# A helical minibinder against a yeast SCF ubiquitin ligase subunit

Target, a subunit of an SCF E3 ubiquitin ligase from Saccharomycetales: MVKRYVLVSSDNEKFPTERKVMEKSILLKNMLKDLFADDDDEPIEIPLPNVSSSVMKFILEWCEHYKDVDFEDDEDDDSKKSAPIDEWDKNFLNTDQEMLYEIILAANYMNIKPLLNAGCKMVAEMIRGKSPEEIRKTFNIVNDFTPEEEAAIRRENEWAEDR

Starting binder, 92 residues: RRRREKKRLFRAFVRAANSLIIFMDRNPDDEELVEIADNLLEDLIAFYIIFTATIDNSPDDELDDDTLEDFVEAFEKPYKKLFKAIQKLAKQ

The two are predicted to dock like this:
């Protein structure tokens, strides 16, 4: 029997979806194992209170793109994490920093490891070659370090500056 | 208190991230070590974003001072060991 599912965002927008797309999320895959459904054709609503509708659209589009792709075994994922970011992922994740952070948080919450890894690769490229001040600005952090704290940070990284 | 712990978390993150980035920049031909350092940087980024969001978004009654300290320590401790290991390898 084919059952229909509807994801409900934190702002109560409804997203009809199919099982194959949902199973890219380990969180949703595990939820589907425990759900019961009547034969009355009513779709099962699954609330995701930590995922906004804008982020949900992004997540579902990513999962739809990869729904027929079987990601390799994730039991030893460190050896495969270093692969170059897929060109489609790179273009897809080329969005503003705040959205990228929300996608990373949602991928972690929903346990979508390939998306989490791709997002973190994008952030790593954003900070590569930047000074601590530039990294702070990338994360929108107010500089409230004292001069003594900044001097300590500089001393802690002195070995790296000796190039 | 939340700002203080976020400052501690950022300081630990920047030190570990800079160490990994500079290590990779100085050892571009050692593909195995660059791969390890790159993977660790990605994990560090994920942890920093997640812990920062947890500190910002948790209700005050769920985050007391001891809980905040535990979050920051759980983040700092593994990366202090990593930083020393990377620094030792870079001196060889």
């Amino acid at each position: 029997m084919v059952k229909r599912y509807v994801l409900v965002s934190s702002d109560n927008e409804k997203f009809p979806t199919e099982r194959k797309v949902m199973e890219k999320s380990i969180l949703l895959k595990n939820m589907l194992k425990d759900l019961f459904a009547d034969d009355d054709d009513e779709p099962i609503e699954i609330p995701l209170p930590n995922v906004s509708s804008s982020v949900m659209k992004f997540i579902l589009e990513w999962c739809e793109h990869y729904k027929d792709v079987d990601f390799e075994d994730d039991e030893d994922d460190d050896s495969k994490k270093s692969a170059p970011i897929d060109e489609w992922d790179k273009n897809f994740l080329n969005t503003d920093q705040e959205m990228l952070y929300e996608i990373i948080l949602a991928a972690n919450y929903m346990n979508i490891k390939p998306l989490l890894n791709a997002g973190c690769k994008m952030v790593a490229e954003m900070i590569r070659g930047k000074s601590p001040e530039e990294i702070r600005k990338t994360f929108n952090i107010v500089n409230d370090f004292t001069p003594e704290e900044e001097a300590a940070i500089r001393r802690e990284n002195e070995w790296a500056e000796d190039r | 208190r939340r700002r203080r712990e976020k400052k501690r978390l950022f300081r630990a993150f920047v030190r570990a991230a800079n160490s990994l980035i500079i290590f990779m920049d100085r050892n571009p031909d050692d593909e195995e070590l660059v791969e390890i350092a790159d993977n660790l940087l990605e994990d560090l980024i994920a942890f920093y974003i997640i812990f920062t969001a947890t500190i910002d978004n948790s209700p005050d009654d769920e985050l007391d001072d001891d809980t905040l300290e535990d979050f920051v320590e759980a983040f700092e401790k593994p990366y202090k060991k990593l930083f020393k290991a990377i620094q030792k390898l870079a001196k060889q």

The site combined a nonpolar helical surface, including target Ile104, Leu105, Val123, Ile127, Ile135 and Phe139, with charged borders around target Asp78–Ser82 and Asp144–Glu156. The binder approached it mainly through helices 1 and 2.

All structures and binding effects described here were computed, not measured. Each round altered the best design so far, called the reference. Swaps always refer to the binder, and residues numbered above 92 belong to the target.

## Helix 1 and the surface around target Arg136

In round 1, p.Phe10Trp/p.Val14Glu/p.Glu35Gln/p.Ile36Arg yielded a binder predicted to be tighter, which became the reference. The larger ring of binder Trp10 retained target Ile135, Arg136 and Ile141, and reached Phe139 in place of Phe145. Position 14 traded contact with Pro132 for a salt bridge to Arg136. Gln35 lost a hydrogen bond to target Ser82, and Arg36 made no lasting contact. The ring and the charge pair were plausible contributors, but neither was tested alone.

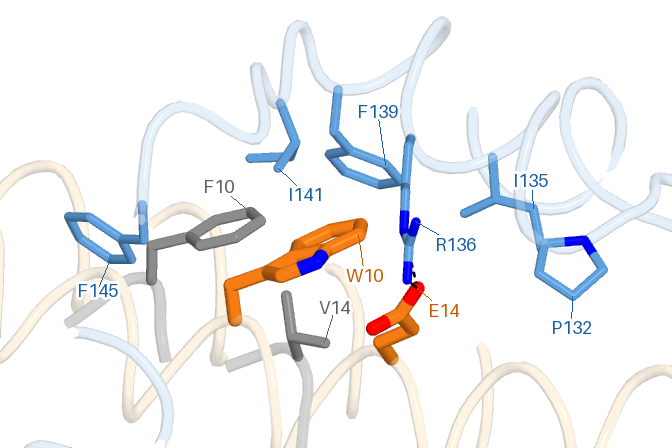
The swaps p.Phe10Trp/p.Val14Glu near target Ile135, Arg136 and Phe139, with old side chains gray, new ones orange and target residues blue. Here and below, any dashes link polar atoms that lie close in one sampled model; the description keeps to bonds found in a majority of the models.

With p.Phe13Met/p.Glu14Asp in round 2, predicted binding was far worse, and the reference stood. Binder Phe13 had rested against target Phe139, while Glu14 paired with Arg136. The variant could not be placed reliably. Losing the aromatic ring or shortening the acid's reach might have been responsible.

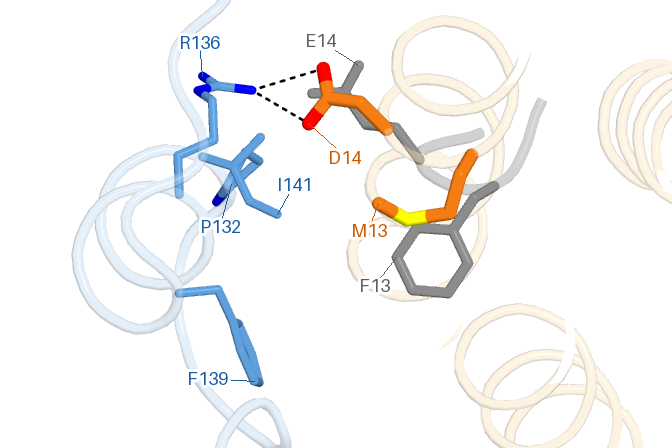
The swaps p.Phe13Met/p.Glu14Asp beside target Arg136 and Phe139.

In round 3, p.Trp10Arg/p.Glu42Asn rendered the modelled binder much less potent and was dropped. Binder Arg10 gained a salt bridge to target Asp144 and a hydrogen bond to the Val142 backbone, but left Ile135 and Phe139 and brought positive charge near Arg136. Asn42 touched Lys121, as the glutamate had. The new polar bonds probably compensated poorly for the lost ring.

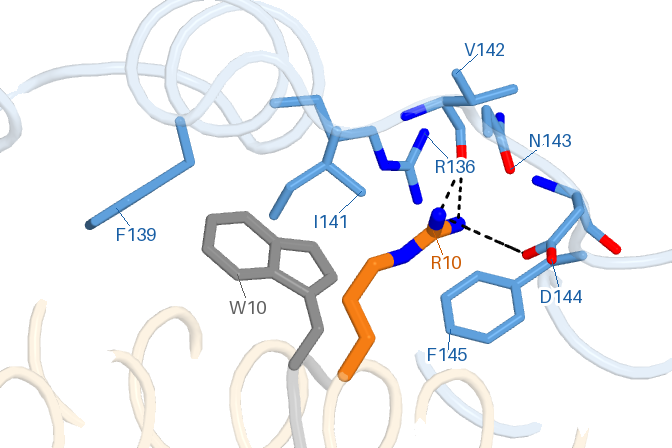
The swap p.Trp10Arg among target Arg136, Phe139, Val142 and Asp144.

## The charged borders

For p.Asn39Ala/p.Val72Ile in round 4, the predicted verdict was improved binding, and both swaps were kept. Binder Asn39 had only grazed the target loop, whereas Ala39 nestled against target Lys80, Lys81 and Ser82 as the binder shifted position. A small, helix-favoring side chain may have allowed a closer fit. Position 72 stayed off the interface, though an indirect effect remained possible.

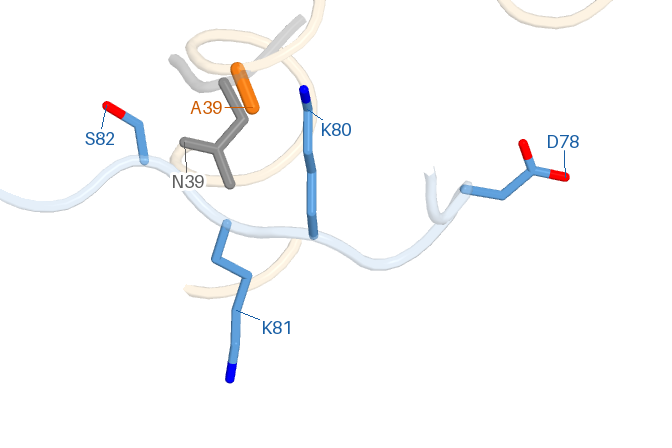
The swap p.Asn39Ala against target Lys80, Lys81 and Ser82.

Edited by p.Lys7Leu/p.Gln35Thr/p.Ile72Met/p.Tyr79Met in round 5, the binder was expected to bind less strongly, so the reference remained. Binder Leu7 touched target Phe145 and Ile153 but could not keep lysine's salt bridge to Asp144. Thr35 lost target Lys81 and a backbone hydrogen bond with Ser82, Met79 lost tyrosine's contact with Ala160, and Met72 stayed clear of the target. Ala39 also loosened its hold on the loop, leaving several possible causes.

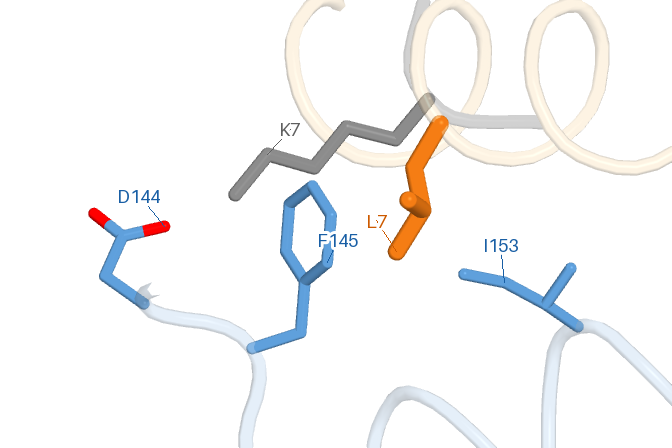
The swap p.Lys7Leu near target Asp144, Phe145 and Ile153.

The computed grip of p.Arg15Ser/p.Glu76Asp in round 6 neither tightened nor loosened appreciably, and the pair was not adopted. Binder Ser15 gave up contact with target Ala160 but removed a positive charge near Arg154. Asp76 lost glutamate's contact with Trp159. Either these contacts mattered little or relief from repulsion offset their loss.

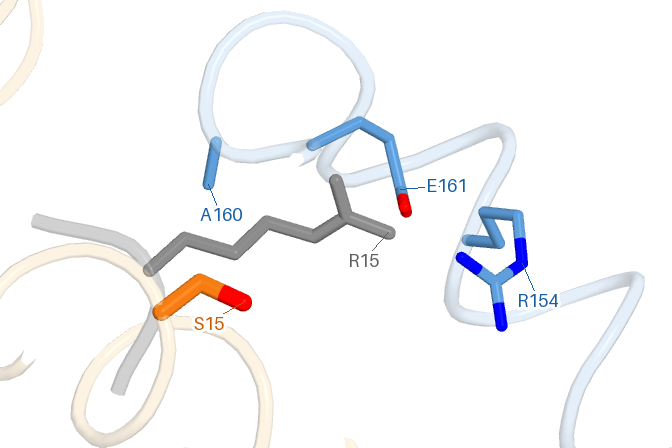
The swap p.Arg15Ser near target Arg154 and Ala160.

Round 7 applied p.Glu14Lys/p.Ala39Met/p.Leu41Met/p.Asp43Glu, yielding a far looser binder in the prediction, with no dependable placement. It was discarded. In the reference, binder Glu14 paired with target Arg136, Ala39 lay against the loop, Leu41 touched Ala124 and Ile127, and Asp43 paired with target Lys80. Charge reversal beside Arg136 and crowding at the loop were likely liabilities.

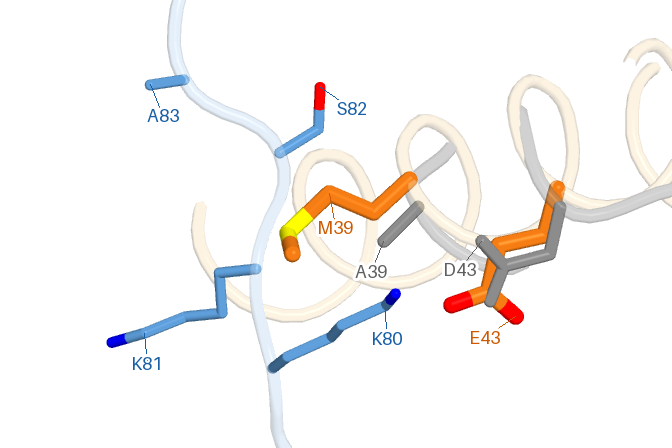
The swaps p.Ala39Met/p.Asp43Glu by target Lys80–Ala83, with the variant overlaid on the reference pose.

With p.Lys7Arg/p.Leu82Arg in round 8, the binder was predicted to bind better and became the reference. Binder Arg7 made no persistent contact in this model, giving up lysine's links to target Asp144 and Phe145. Binder Arg82 reached target Asp78, which leucine had not, but also approached the like-charged target Lys80. These mixed changes did not clearly explain the gain.

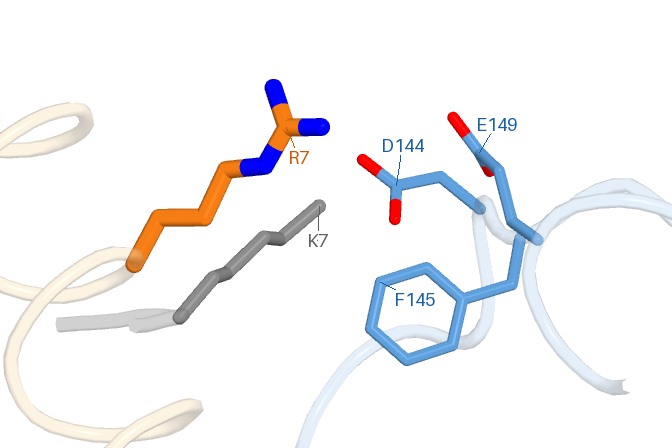
The swap p.Lys7Arg near target Asp144, Phe145 and Glu149.

In round 9, p.Glu32Asp/p.Lys80Thr left predicted potency about equal and was not retained. Binder Asp32 formed a salt bridge with target Lys81, which glutamate had merely touched, while binder position 80 remained out of contact. Water competes for exposed charges, which might explain why the new pair brought no evident benefit.

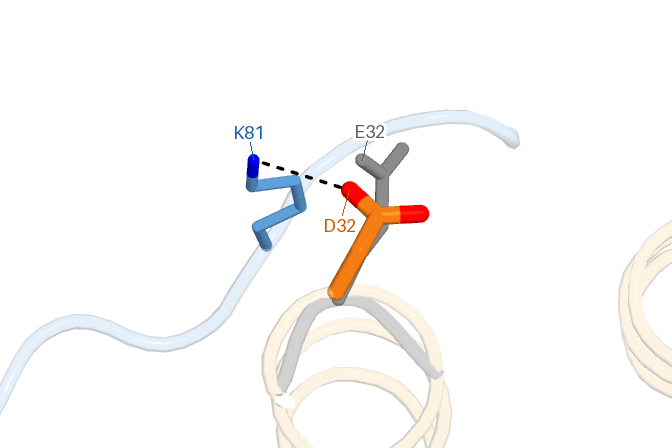
The swap p.Glu32Asp beside target Lys81, with the earlier binder overlaid on the new pose.

## Helix 2 and the nonpolar surface

For p.Arg11Glu/p.Glu32Asp/p.Ile45Ser/p.Ala46Pro in round 10, the computed verdict was sharply worsened binding, with no reliable arrangement, and the reference stood. Binder Ile45 had covered target Cys120, Val123 and Ala124, while Arg11 and Ala46 only brushed Ile153 and Cys120, respectively. Serine removed nonpolar bulk, proline probably disrupted the helix, and Glu11 added acid near an acidic border. Asp32, tolerated in round 9, was a less likely cause.

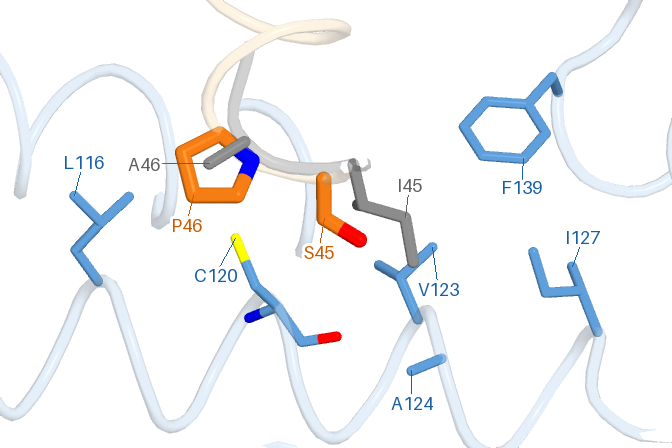
The swaps p.Ile45Ser/p.Ala46Pro near target Cys120, Val123 and Ala124, with the variant overlaid on the reference pose.

Edited by p.Leu41Ile/p.Ile45Val/p.Tyr48Leu/p.Ile49Tyr in round 11, the binder was expected to bind far less strongly and was set aside. It also lacked a trustworthy pose. Binder Leu41 and Ile45 had covered the target helix around Ala124, Tyr48 had met Phe139, and Ile49 had fitted against Tyr101, Ile104 and Leu105. The replacements were largely hydrophobic too, suggesting that shape mattered here.

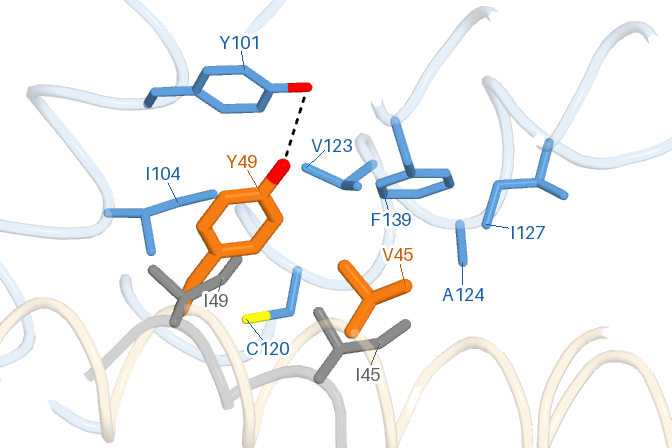
The swaps p.Ile45Val/p.Ile49Tyr near target Tyr101, Ile104, Val123 and Phe139.

The modelled grip of p.Phe47Lys/p.Pro78Glu in round 12 tightened, making this the reference. Neither binder position held a lasting target contact before or after. Elsewhere, binder Arg3 gained a salt bridge to target Glu149, Lys6 bonded to the Asn143 backbone, and Trp10 exchanged Ile141 for Phe145. Removing proline from helix 3 might have steadied the fold, but any such explanation was indirect.

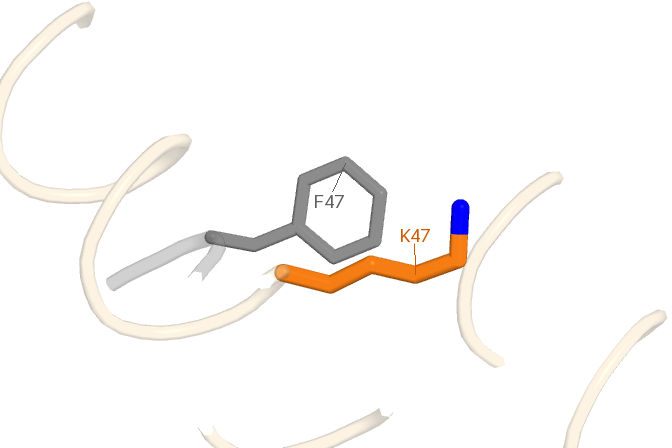
The swap p.Phe47Lys, with no target residue near enough to be drawn.

In round 13, p.Ile49Leu/p.Ala53Ser yielded a binder predicted to be roughly equivalent, and the reference was kept. Binder Leu49 retained target Tyr101, Ile104 and Phe139 but lost Leu105, which Ser53 touched as alanine had. This patch apparently tolerated replacements of similar size.

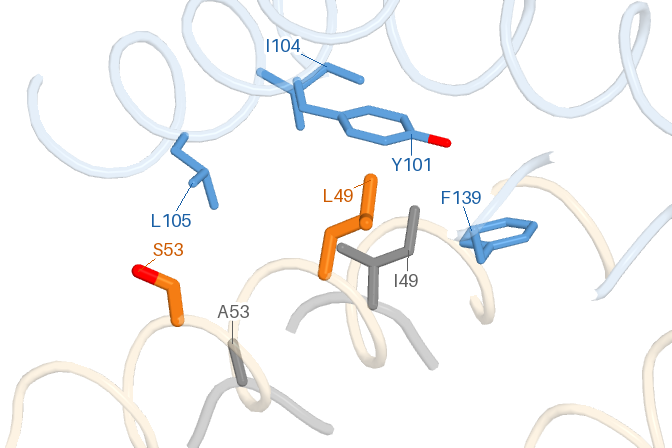
The swaps p.Ile49Leu/p.Ala53Ser against target Tyr101, Ile104, Leu105 and Phe139.

## Around the central contacts

With p.Arg3Thr/p.Glu42His in round 14, predicted binding was far worse, and neither swap was kept. Binder Thr3 lost arginine's salt bridge to target Glu149 and hydrogen bond to the Asp144 backbone. His42 still touched Lys121 but lost the salt bridge, and bonded to the target Lys81 backbone instead of Ser82. The binder also shifted, plausibly because these charged anchors were gone.

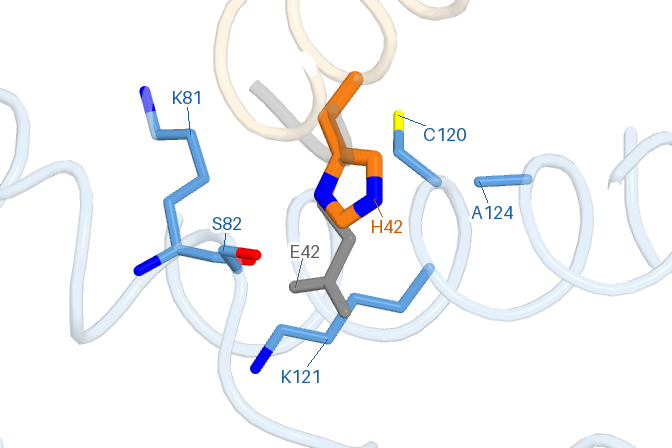
The swap p.Glu42His near target Lys81, Ser82 and Lys121.

In round 15, p.Phe13Leu/p.Ala39Ser rendered the modelled binder much less potent and was rejected. Binder Leu13 still met target Phe139, and Ser39 still touched target Lys80–Ser82, so local contacts did not explain the loss. Elsewhere, Ile21 lost Gly129 and Met24 lost Arg128. As in round 2, the variant lacked the ring at position 13, although that change was never isolated.

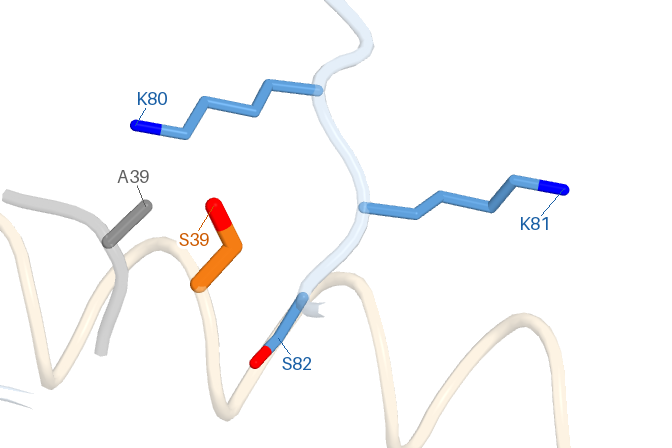
The swap p.Ala39Ser beside target Lys80, Lys81 and Ser82.

For p.Asn18Leu/p.Thr52Arg in round 16, the predicted verdict was essentially steady binding, and the reference remained. Binder Leu18 added target Ile135 to asparagine's contact with Pro132, while Arg52 left Val142 and only skimmed Ile141. A nonpolar gain may have balanced a loss.

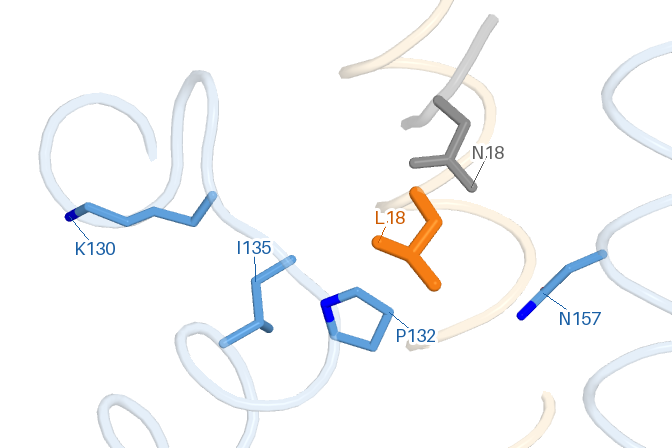
The swap p.Asn18Leu near target Pro132 and Ile135.

## The assembled interface

The best design was the round 12 reference, carrying the swaps of rounds 1, 4, 8 and 12. It was predicted to bind far better than the start, through a confidently modelled interface.

Final binder: RRRREKRRLWRAFERAANSLIIFMDRNPDDEELVQRADALLEDLIAKYIIFTATIDNSPDDELDDDTLEDFIEAFEKEYKKRFKAIQKLAKQ

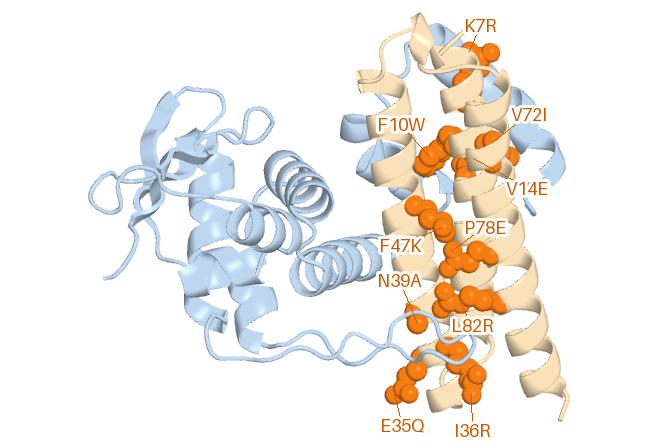
The final complex, with the target pale blue, the binder pale orange and side chains that differ from the start as orange spheres.

Because swaps came in groups, individual preferences remained inferences. The predictions favored aromatic binder residues at 10, 13 and 48 around target Phe139, and well-fitted aliphatic residues at 41, 45 and 49, with leucine tolerated at 49. Alanine at 39 suited the target loop.

Around this core, they favored complementary charges: binder Glu14 against target Arg136, Glu42 against Lys121, and Arg3 against Glu149, which Arg7 also reached in the final model. Variants fared poorly in the predictions when they put positive charge beside Arg136, removed the aromatic rings, or introduced proline or markedly different shapes into the packed face of helix 2.